# Mutating an antibody Fv against an Arthrobacter ESAT-6-like protein

Target, an ESAT-6-like protein from Arthrobacter: MAAAEGTFDPAICAPHGFEVHDLARRVAQCADEADGVLSQLGRLLMEQWQSPAGDAYRRTLAVHMGSLRNARDALQEASAVVTRHAMELAAVTRRGF

Starting Fv: VH: QVQLQQSGAELVRAGSSVKMSCKASGYPIELGRMNWVKQRPGQGLEWIGYIEPLTDSASYNEKFKGKTTLTVDRSSSTAYMQLRSLTSEDAAVYFCARIGKRTPRSSPRVFDSWGQGTTLTVSS VL: DIQMTQTTSSLSASLGDRVTISCRASQDIVDRLNWYQQKPDGTVKLLIYYASNLESGVPSRFSGSGSGTDYSLTISNLEHEDIATYFCQQHLVRPYTFGGGTKLEIK

Numbering runs sequentially along each chain rather than following an antibody scheme. Binder residues carry the prefix VH or VL, and unprefixed residues belong to the target. All structures and binding effects here are computed, and none has been tested by experiment.

The site is mostly helical. It offers acidic side chains (D32, D35, D73, E77), a basic pair (R69, R72) and nonpolar surface around A28, L45, A62 and A80. The starting Fv meets it with salt bridges and packing from both chains. Each variant is compared with the parent sequence, the best design up to that point.

## VH Y50N and VH E52N

For the VH Y50N, VH E52N variant, the predicted verdict is a severely impaired binder. In the parent's CDR-H2, VH Y50 grazes D73 and VH E52 forms a salt bridge with R69. The variant cannot be placed reliably on the target. Asparagine is short and neutral, so losing the charge partner of R69 is a plausible cause, though the two mutations are not separated.

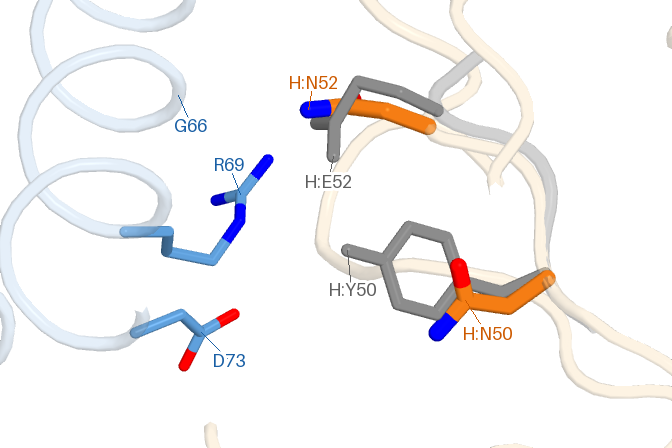
VH E52N and VH Y50N overlaid on the parent's pose near R69 and D73, with old side chains gray, new ones orange and target residues blue. Dashes in these pictures mark polar contacts in a single prediction; the text goes by what most predictions agree on, which may be fewer bonds.

## VH K101F, VH R105Q and VL R32H

The combination of VH K101F, VH R105Q and VL R32H is classified as strongly affinity-reducing in the model. The original residues all form salt bridges: VH K101 with D73, VH R105 with E33 and VL R32 with D32. VL R32 also hydrogen-bonds to Q76 and the A28 backbone. No dependable pose emerges, perhaps because so much positive charge is withdrawn from an acidic surface.

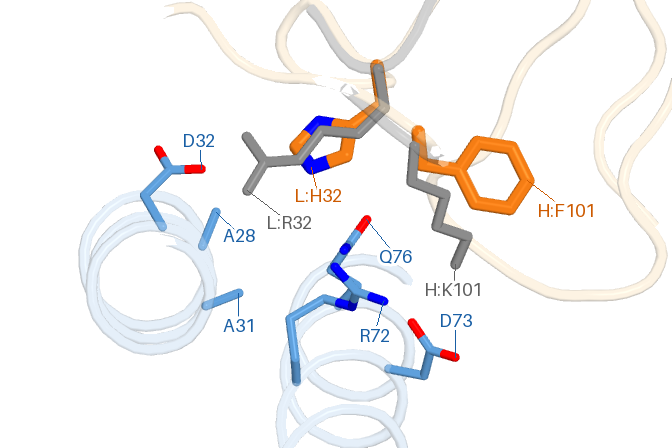
VL R32H and VH K101F overlaid on the parent's pose near A28, D32, R72, D73 and Q76.

## VH E52Y, VL R32L and VL L92D

Between the parent sequence and the variant with VH E52Y, VL R32L and VL L92D, the better predicted binder is the parent. The Fv adopts a different pose. VH Y52 lies against A28 instead of pairing with R69, while VL L32 leaves D32 and only brushes R69 and R72. VL D92 trades packing on Q76 and A80 for salt bridges with those arginines, which apparently do not repay the loss of the original arrangement.

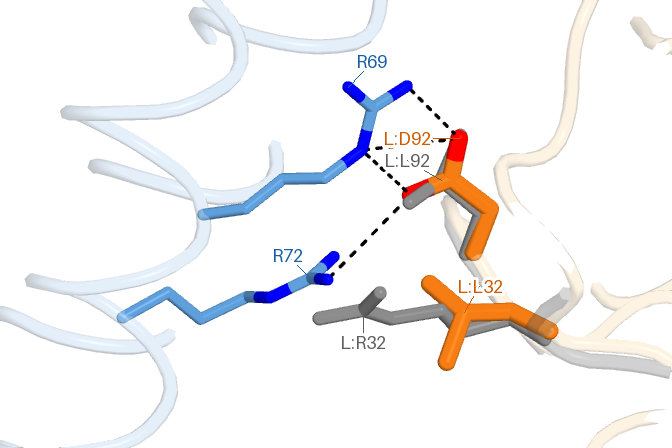
VL L92D and VL R32L near R69 and R72, with the parent overlaid on the new pose.

## VL L92Y and VL V93R

With VL L92Y and VL V93R, the Fv is a weaker predicted hit than the parent. The original CDR-L3 pair packs around A80, with VL L92 also touching Q76 and VL V93 touching E77. The variant's placement is uncertain. Larger side chains may fit poorly this close to the helix, even though arginine could in principle pair with E77.

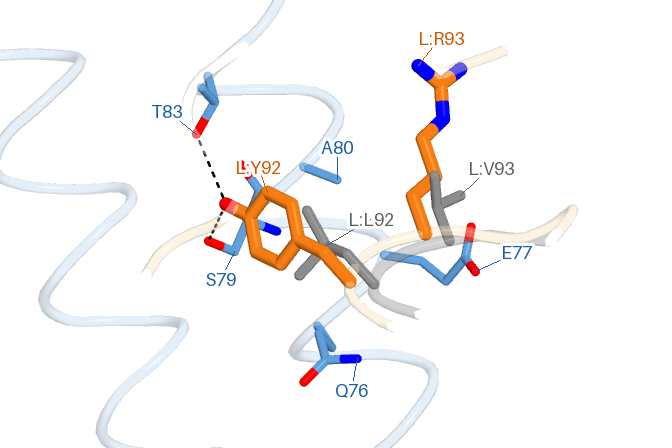
VL L92Y and VL V93R beside Q76, E77 and A80.

## VH R105P, VH S106N and VL D28L

Once VH R105P, VH S106N and VL D28L are made, the modeled interaction is badly undermined. In the parent, VH R105 pairs with E33 and hydrogen-bonds to S39 and the D32 backbone, VH S106 skims S39, and VL D28 rests on T83. No trustworthy pose is found. Proline removes both a charge and a backbone hydrogen-bond donor and may distort CDR-H3, but any of the mutations could contribute.

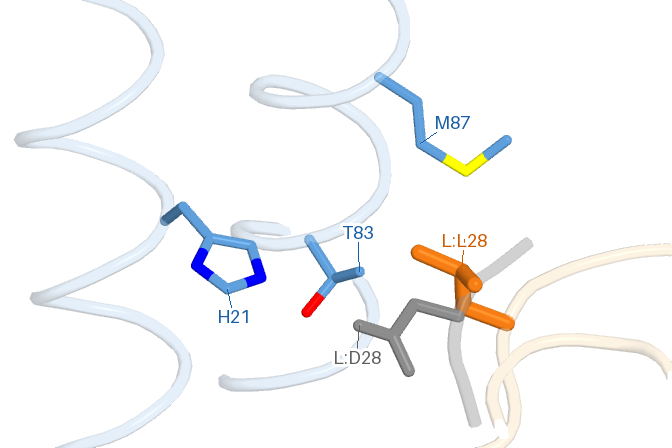
VL D28L near H21, T83 and M87.

## VH R109I and VL Y50F

Given VH R109I and VL Y50F, the variant is expected to roughly equal the parent in binding. VH R109 pairs with E47 and hydrogen-bonds to the G42 backbone, whereas isoleucine packs against R43. VL F50 lacks the hydroxyl that bonds to D32 and makes only glancing contact. These polar interactions seem dispensable, or are offset by the new packing. The parent is retained.

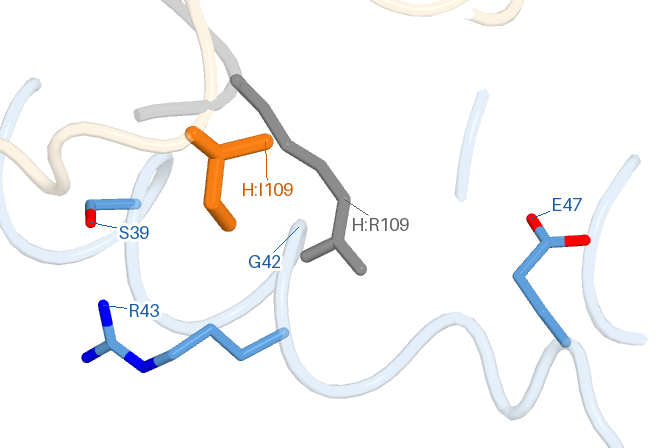
VH R109I near G42, R43 and E47.

## VH R102V and VL D31N

For VH R102V with VL D31N, the predicted verdict is an improved binder. VH R102 has no stable target contact, but valine packs against R72. VL position 31 makes no lasting contact in either form. Nearby, VH T103 gains packing on D32 and a hydrogen bond to D35, and VH R105 packs on G36. VH K101 loses its salt bridge with D73 but also its unfavorable proximity to R72. Less positive charge near R72 may let CDR-H3 settle better. This variant becomes the parent sequence.

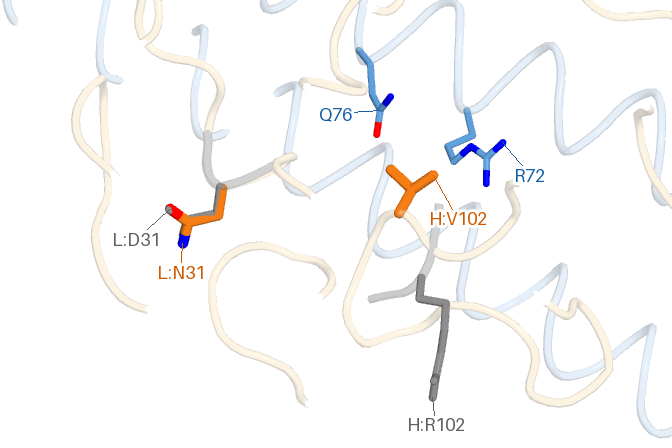
VH R102V and VL D31N shown with R72 and Q76.

## VH S107T and VL N31D

The pair VH S107T and VL N31D is classified as about affinity-neutral by prediction. Threonine packs on S39 as serine does, and the restored VL D31 remains out of steady contact. Unless the two effects cancel, this suggests that VH R102V supplies most of the preceding gain. The parent keeps VH S107 and VL N31.

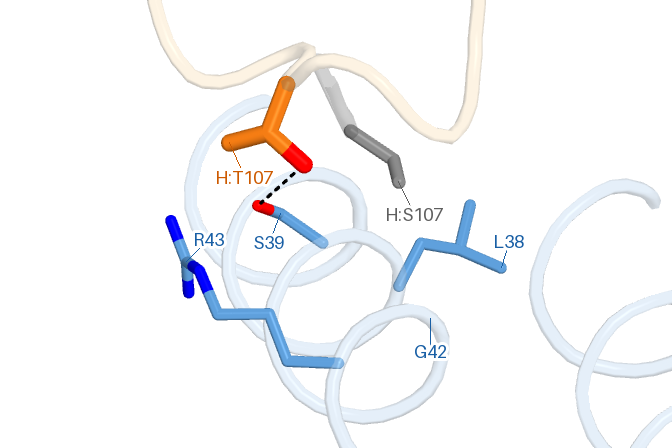
VH S107T beside L38 and S39.

## VH L54F and VH S106W

Of the parent and the VH L54F, VH S106W variant, the parent is by far the better predicted binder. VH L54 covers A62 and V63, while phenylalanine retains only V63. VH S106, which in this parent hydrogen-bonds to D35 through both side chain and backbone, gives way to a tryptophan lying on L38. VH T103 loses its contacts with D32 and D35, and VH R105 its salt bridge with E33. The added bulk probably disrupts the polar network of CDR-H3.

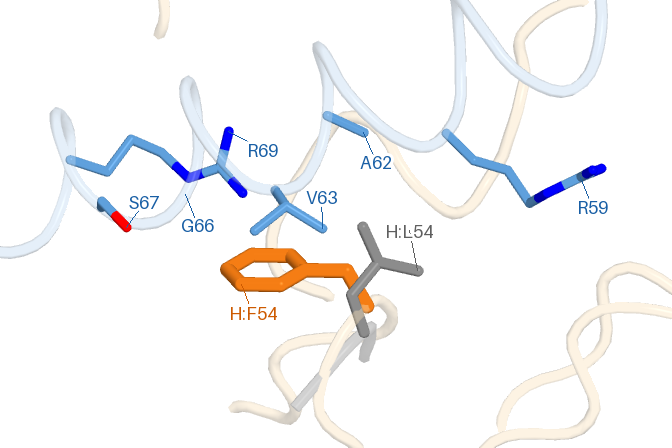
VH L54F near A62 and V63.

## VH S107V and VL R32H

With VH S107V and VL R32H, the Fv is a much weaker predicted hit, and its pose is unresolved. The original residues contact S39 and the A28, D32 and Q76 cluster, respectively. Since the similarly shaped threonine is tolerated at VH position 107, suspicion falls mainly on VL R32H. Histidine is shorter than arginine and mostly uncharged, making it a poor partner for D32.

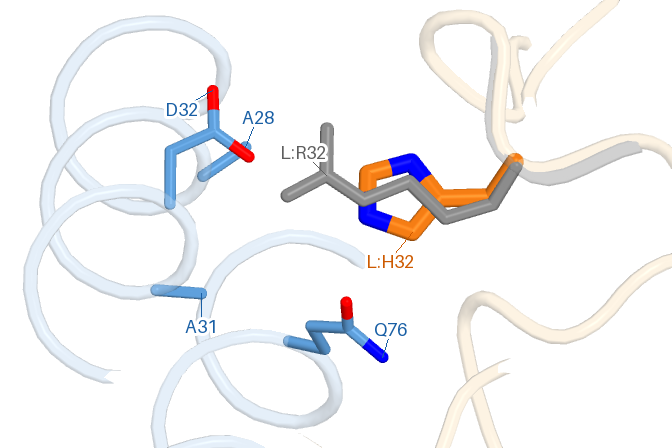
VL R32H overlaid on the parent's pose near A28, D32 and Q76.

## VH V102E and VH S106H

Once VH V102E and VH S106H are made, the predicted interaction is undermined. VH E102 gives up the valine's packing on R72, instead touching L38 and forming a salt bridge with R69. VH H106 loses the serine's hydrogen bonds to D35 and finds no steady replacement. VH T103 also leaves D32 and D35, and VH S107 leaves S39. The new charge pair seems insufficient to compensate for the loosened loop.

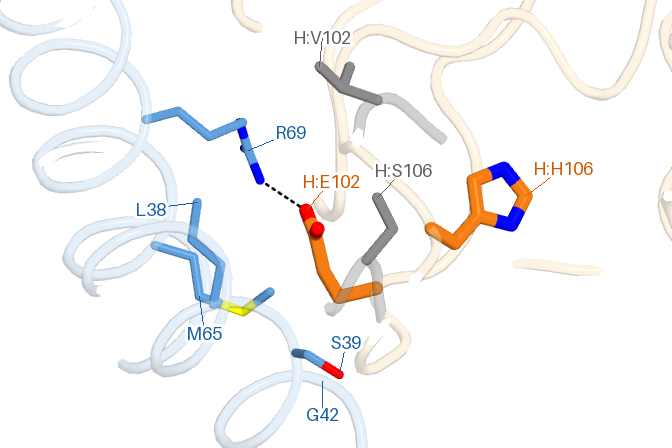
VH V102E and VH S106H near L38, S39 and R69, with the parent overlaid on the new pose.

## VH E30Q, VH R33F and VL V93I

Given VH E30Q, VH R33F and VL V93I, the variant is expected to fall far short of the parent. VH R33 in CDR-H1 packs on R69, hydrogen-bonds to N70 and pairs with D73, despite the nearby positive charges of R69 and R72. Phenylalanine holds no stable contact, and VH Q30 loses the glutamate's light touch on A62. The Fv repositions, taking VL position 93 from E77 and A80 to D55 and R59. Loss of the arginine anchor is the likeliest explanation.

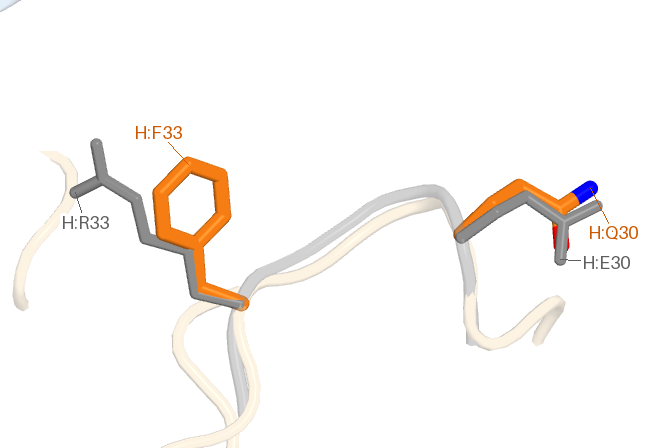
VH R33F and VH E30Q with the parent overlaid on the new pose, where no target residue is close enough to be drawn.

## VH R33I, VL R32G and VL Y96G

For VH R33I, VL R32G and VL Y96G together, the predicted verdict is a greatly impaired binder. The mutations remove the arginines that pair with D73 and D32, plus a tyrosine at the fringe of D73. The model settles on no credible pose. Neither isoleucine nor glycine can replace a salt bridge, and the glycines may also make their loops more flexible.

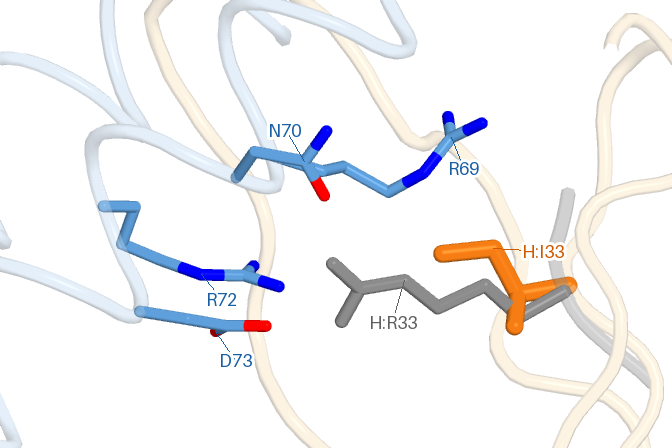
VH R33I overlaid on the parent's pose near R69, N70, R72 and D73.

## VH L54E and VL V30S

The pair VH L54E and VL V30S is classified as affinity-reducing in the model. VH E54 keeps the leucine's packing on A62 and V63 and adds a salt bridge with R69. However, VL S30 loses the valine's contact with A28, and VL Q27 detaches from A80, T83 and M87. The cost may therefore lie in CDR-L1, where a small polar residue leaves nonpolar surface uncovered.

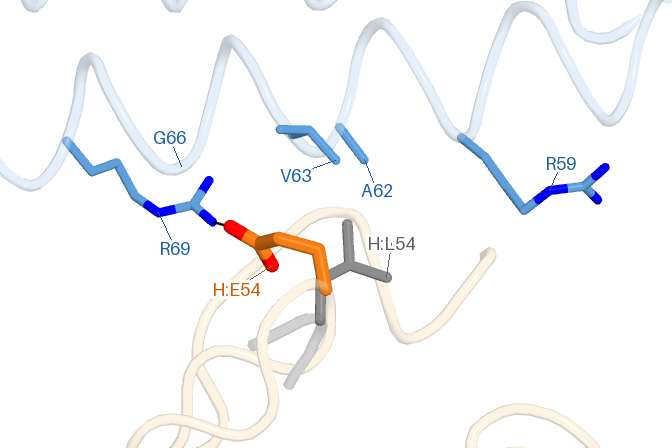
VH L54E near A62, V63 and R69.

## VH L54V and VH S57E

Between the parent and the VH L54V, VH S57E variant, the better predicted binder is the variant. Valine packs on A62 and V63 just as leucine does, and VH position 57 has no steady contact as serine or glutamate. The contacts do not explain the gain. Both mutations enter the parent sequence.

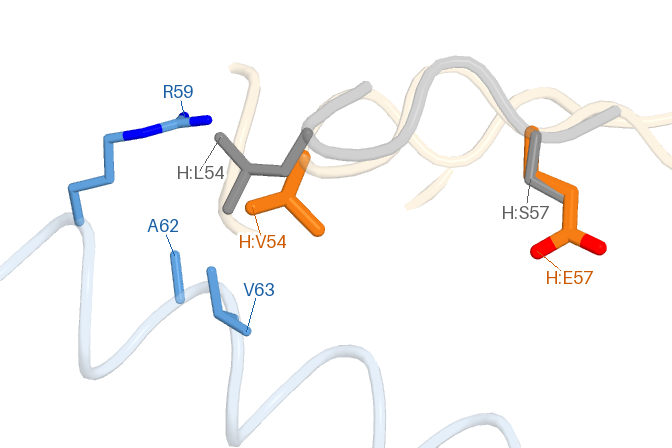
VH L54V and VH S57E shown with R59, A62 and V63.

## VH P108F, VH R109S and VL V30F

With VH P108F, VH R109S and VL V30F, the Fv is a stronger predicted hit than the parent. Where proline has no stable contact, VH F108 packs against L38, M65 and R69, and its backbone hydrogen-bonds to R72. VH S109 exchanges the arginine's salt bridge with E47 for a hydrogen bond to R72, while VH S107 gains contacts with D35 and L38. VL F30 extends the valine's packing on A28 to H21, A24 and R25.

There are losses too: VH V102 leaves R72, VH V54 leaves A62, and VH L31 loses a backbone hydrogen bond to R69. The broader nonpolar coverage plausibly outweighs these, although no single mutation can be credited. All three are carried forward.

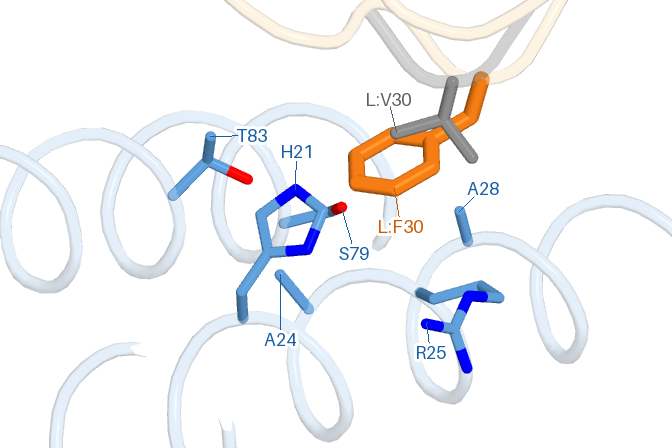
VL V30F against H21, A24, R25 and A28.

## VH R33K and VL F30W

Once VH R33K and VL F30W are made, the predicted interaction is severely undermined. Lysine preserves the salt bridge with D73 but loses the hydrogen bond to N70 and the packing on R69. Tryptophan retains only R25 from the patch that phenylalanine covers. VH P28 and VH E30 gain packing on A62, but VH L31 leaves L45 and VH S107 leaves D35. Conserving charge and aromaticity is apparently not enough, and shape may matter at either position.

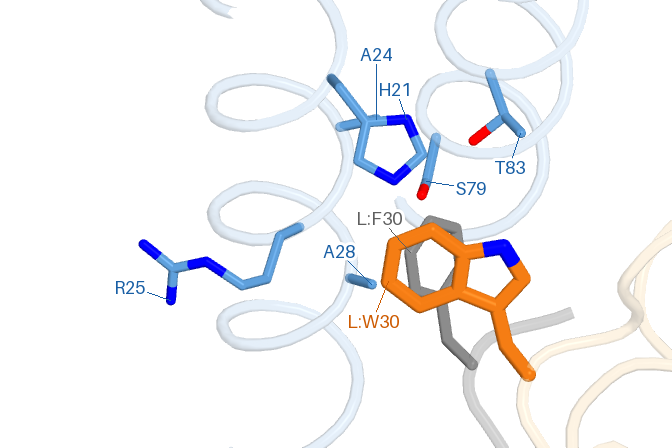
VL F30W near H21, A24, R25 and A28.

## The resulting design

The best design carries VH L54V, VH S57E, VH R102V, VH P108F, VH R109S, VL V30F and VL D31N. It is predicted to bind far better than the starting Fv, with a confidently modeled interface.

Final Fv: VH: QVQLQQSGAELVRAGSSVKMSCKASGYPIELGRMNWVKQRPGQGLEWIGYIEPVTDEASYNEKFKGKTTLTVDRSSSTAYMQLRSLTSEDAAVYFCARIGKVTPRSSFSVFDSWGQGTTLTVSS VL: DIQMTQTTSSLSASLGDRVTISCRASQDIFNRLNWYQQKPDGTVKLLIYYASNLESGVPSRFSGSGSGTDYSLTISNLEHEDIATYFCQQHLVRPYTFGGGTKLEIK

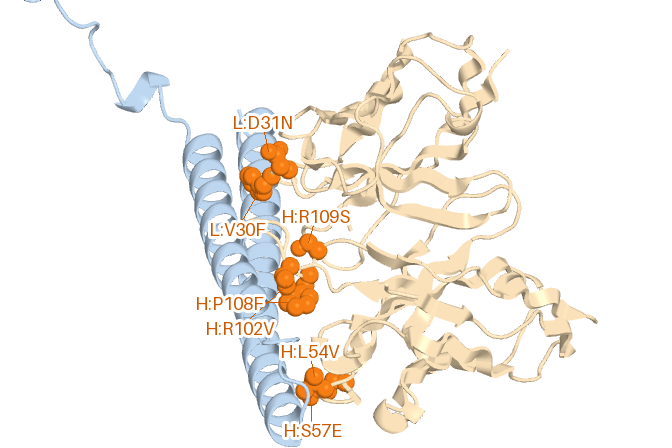
The whole final complex, with the target pale blue, the binder pale orange and side chains that differ from the start as orange spheres.

## What the predictions favor

The predictions favor arginine at VH position 33, facing N70 and D73, and at VL position 32, facing A28, D32 and Q76. Every variant replacing either fares worse, though always alongside other mutations. The best design also retains VH E52 opposite R69 and VL R94 opposite E77.

Around these charges, the models favor nonpolar side chains sized to the surface. Phenylalanine suits VL position 30, over H21, A24, R25 and A28, and VH position 108, over L38, M65 and R69. Modest aliphatic residues serve elsewhere: VH L31 on L45 and A62, VH V54 on V63, and VL L92 and VL V93 around A80. In CDR-H3, serines at VH positions 107 and 109 provide hydrogen bonds to D35 and R72, and the salt bridge to E47 appears expendable.

The results argue against enlarging VH S106, crowding A80 or trading established contacts for a new salt bridge. Variants that introduce an acidic partner for R69 at the expense of other contacts are all predicted to bind less well than their parents.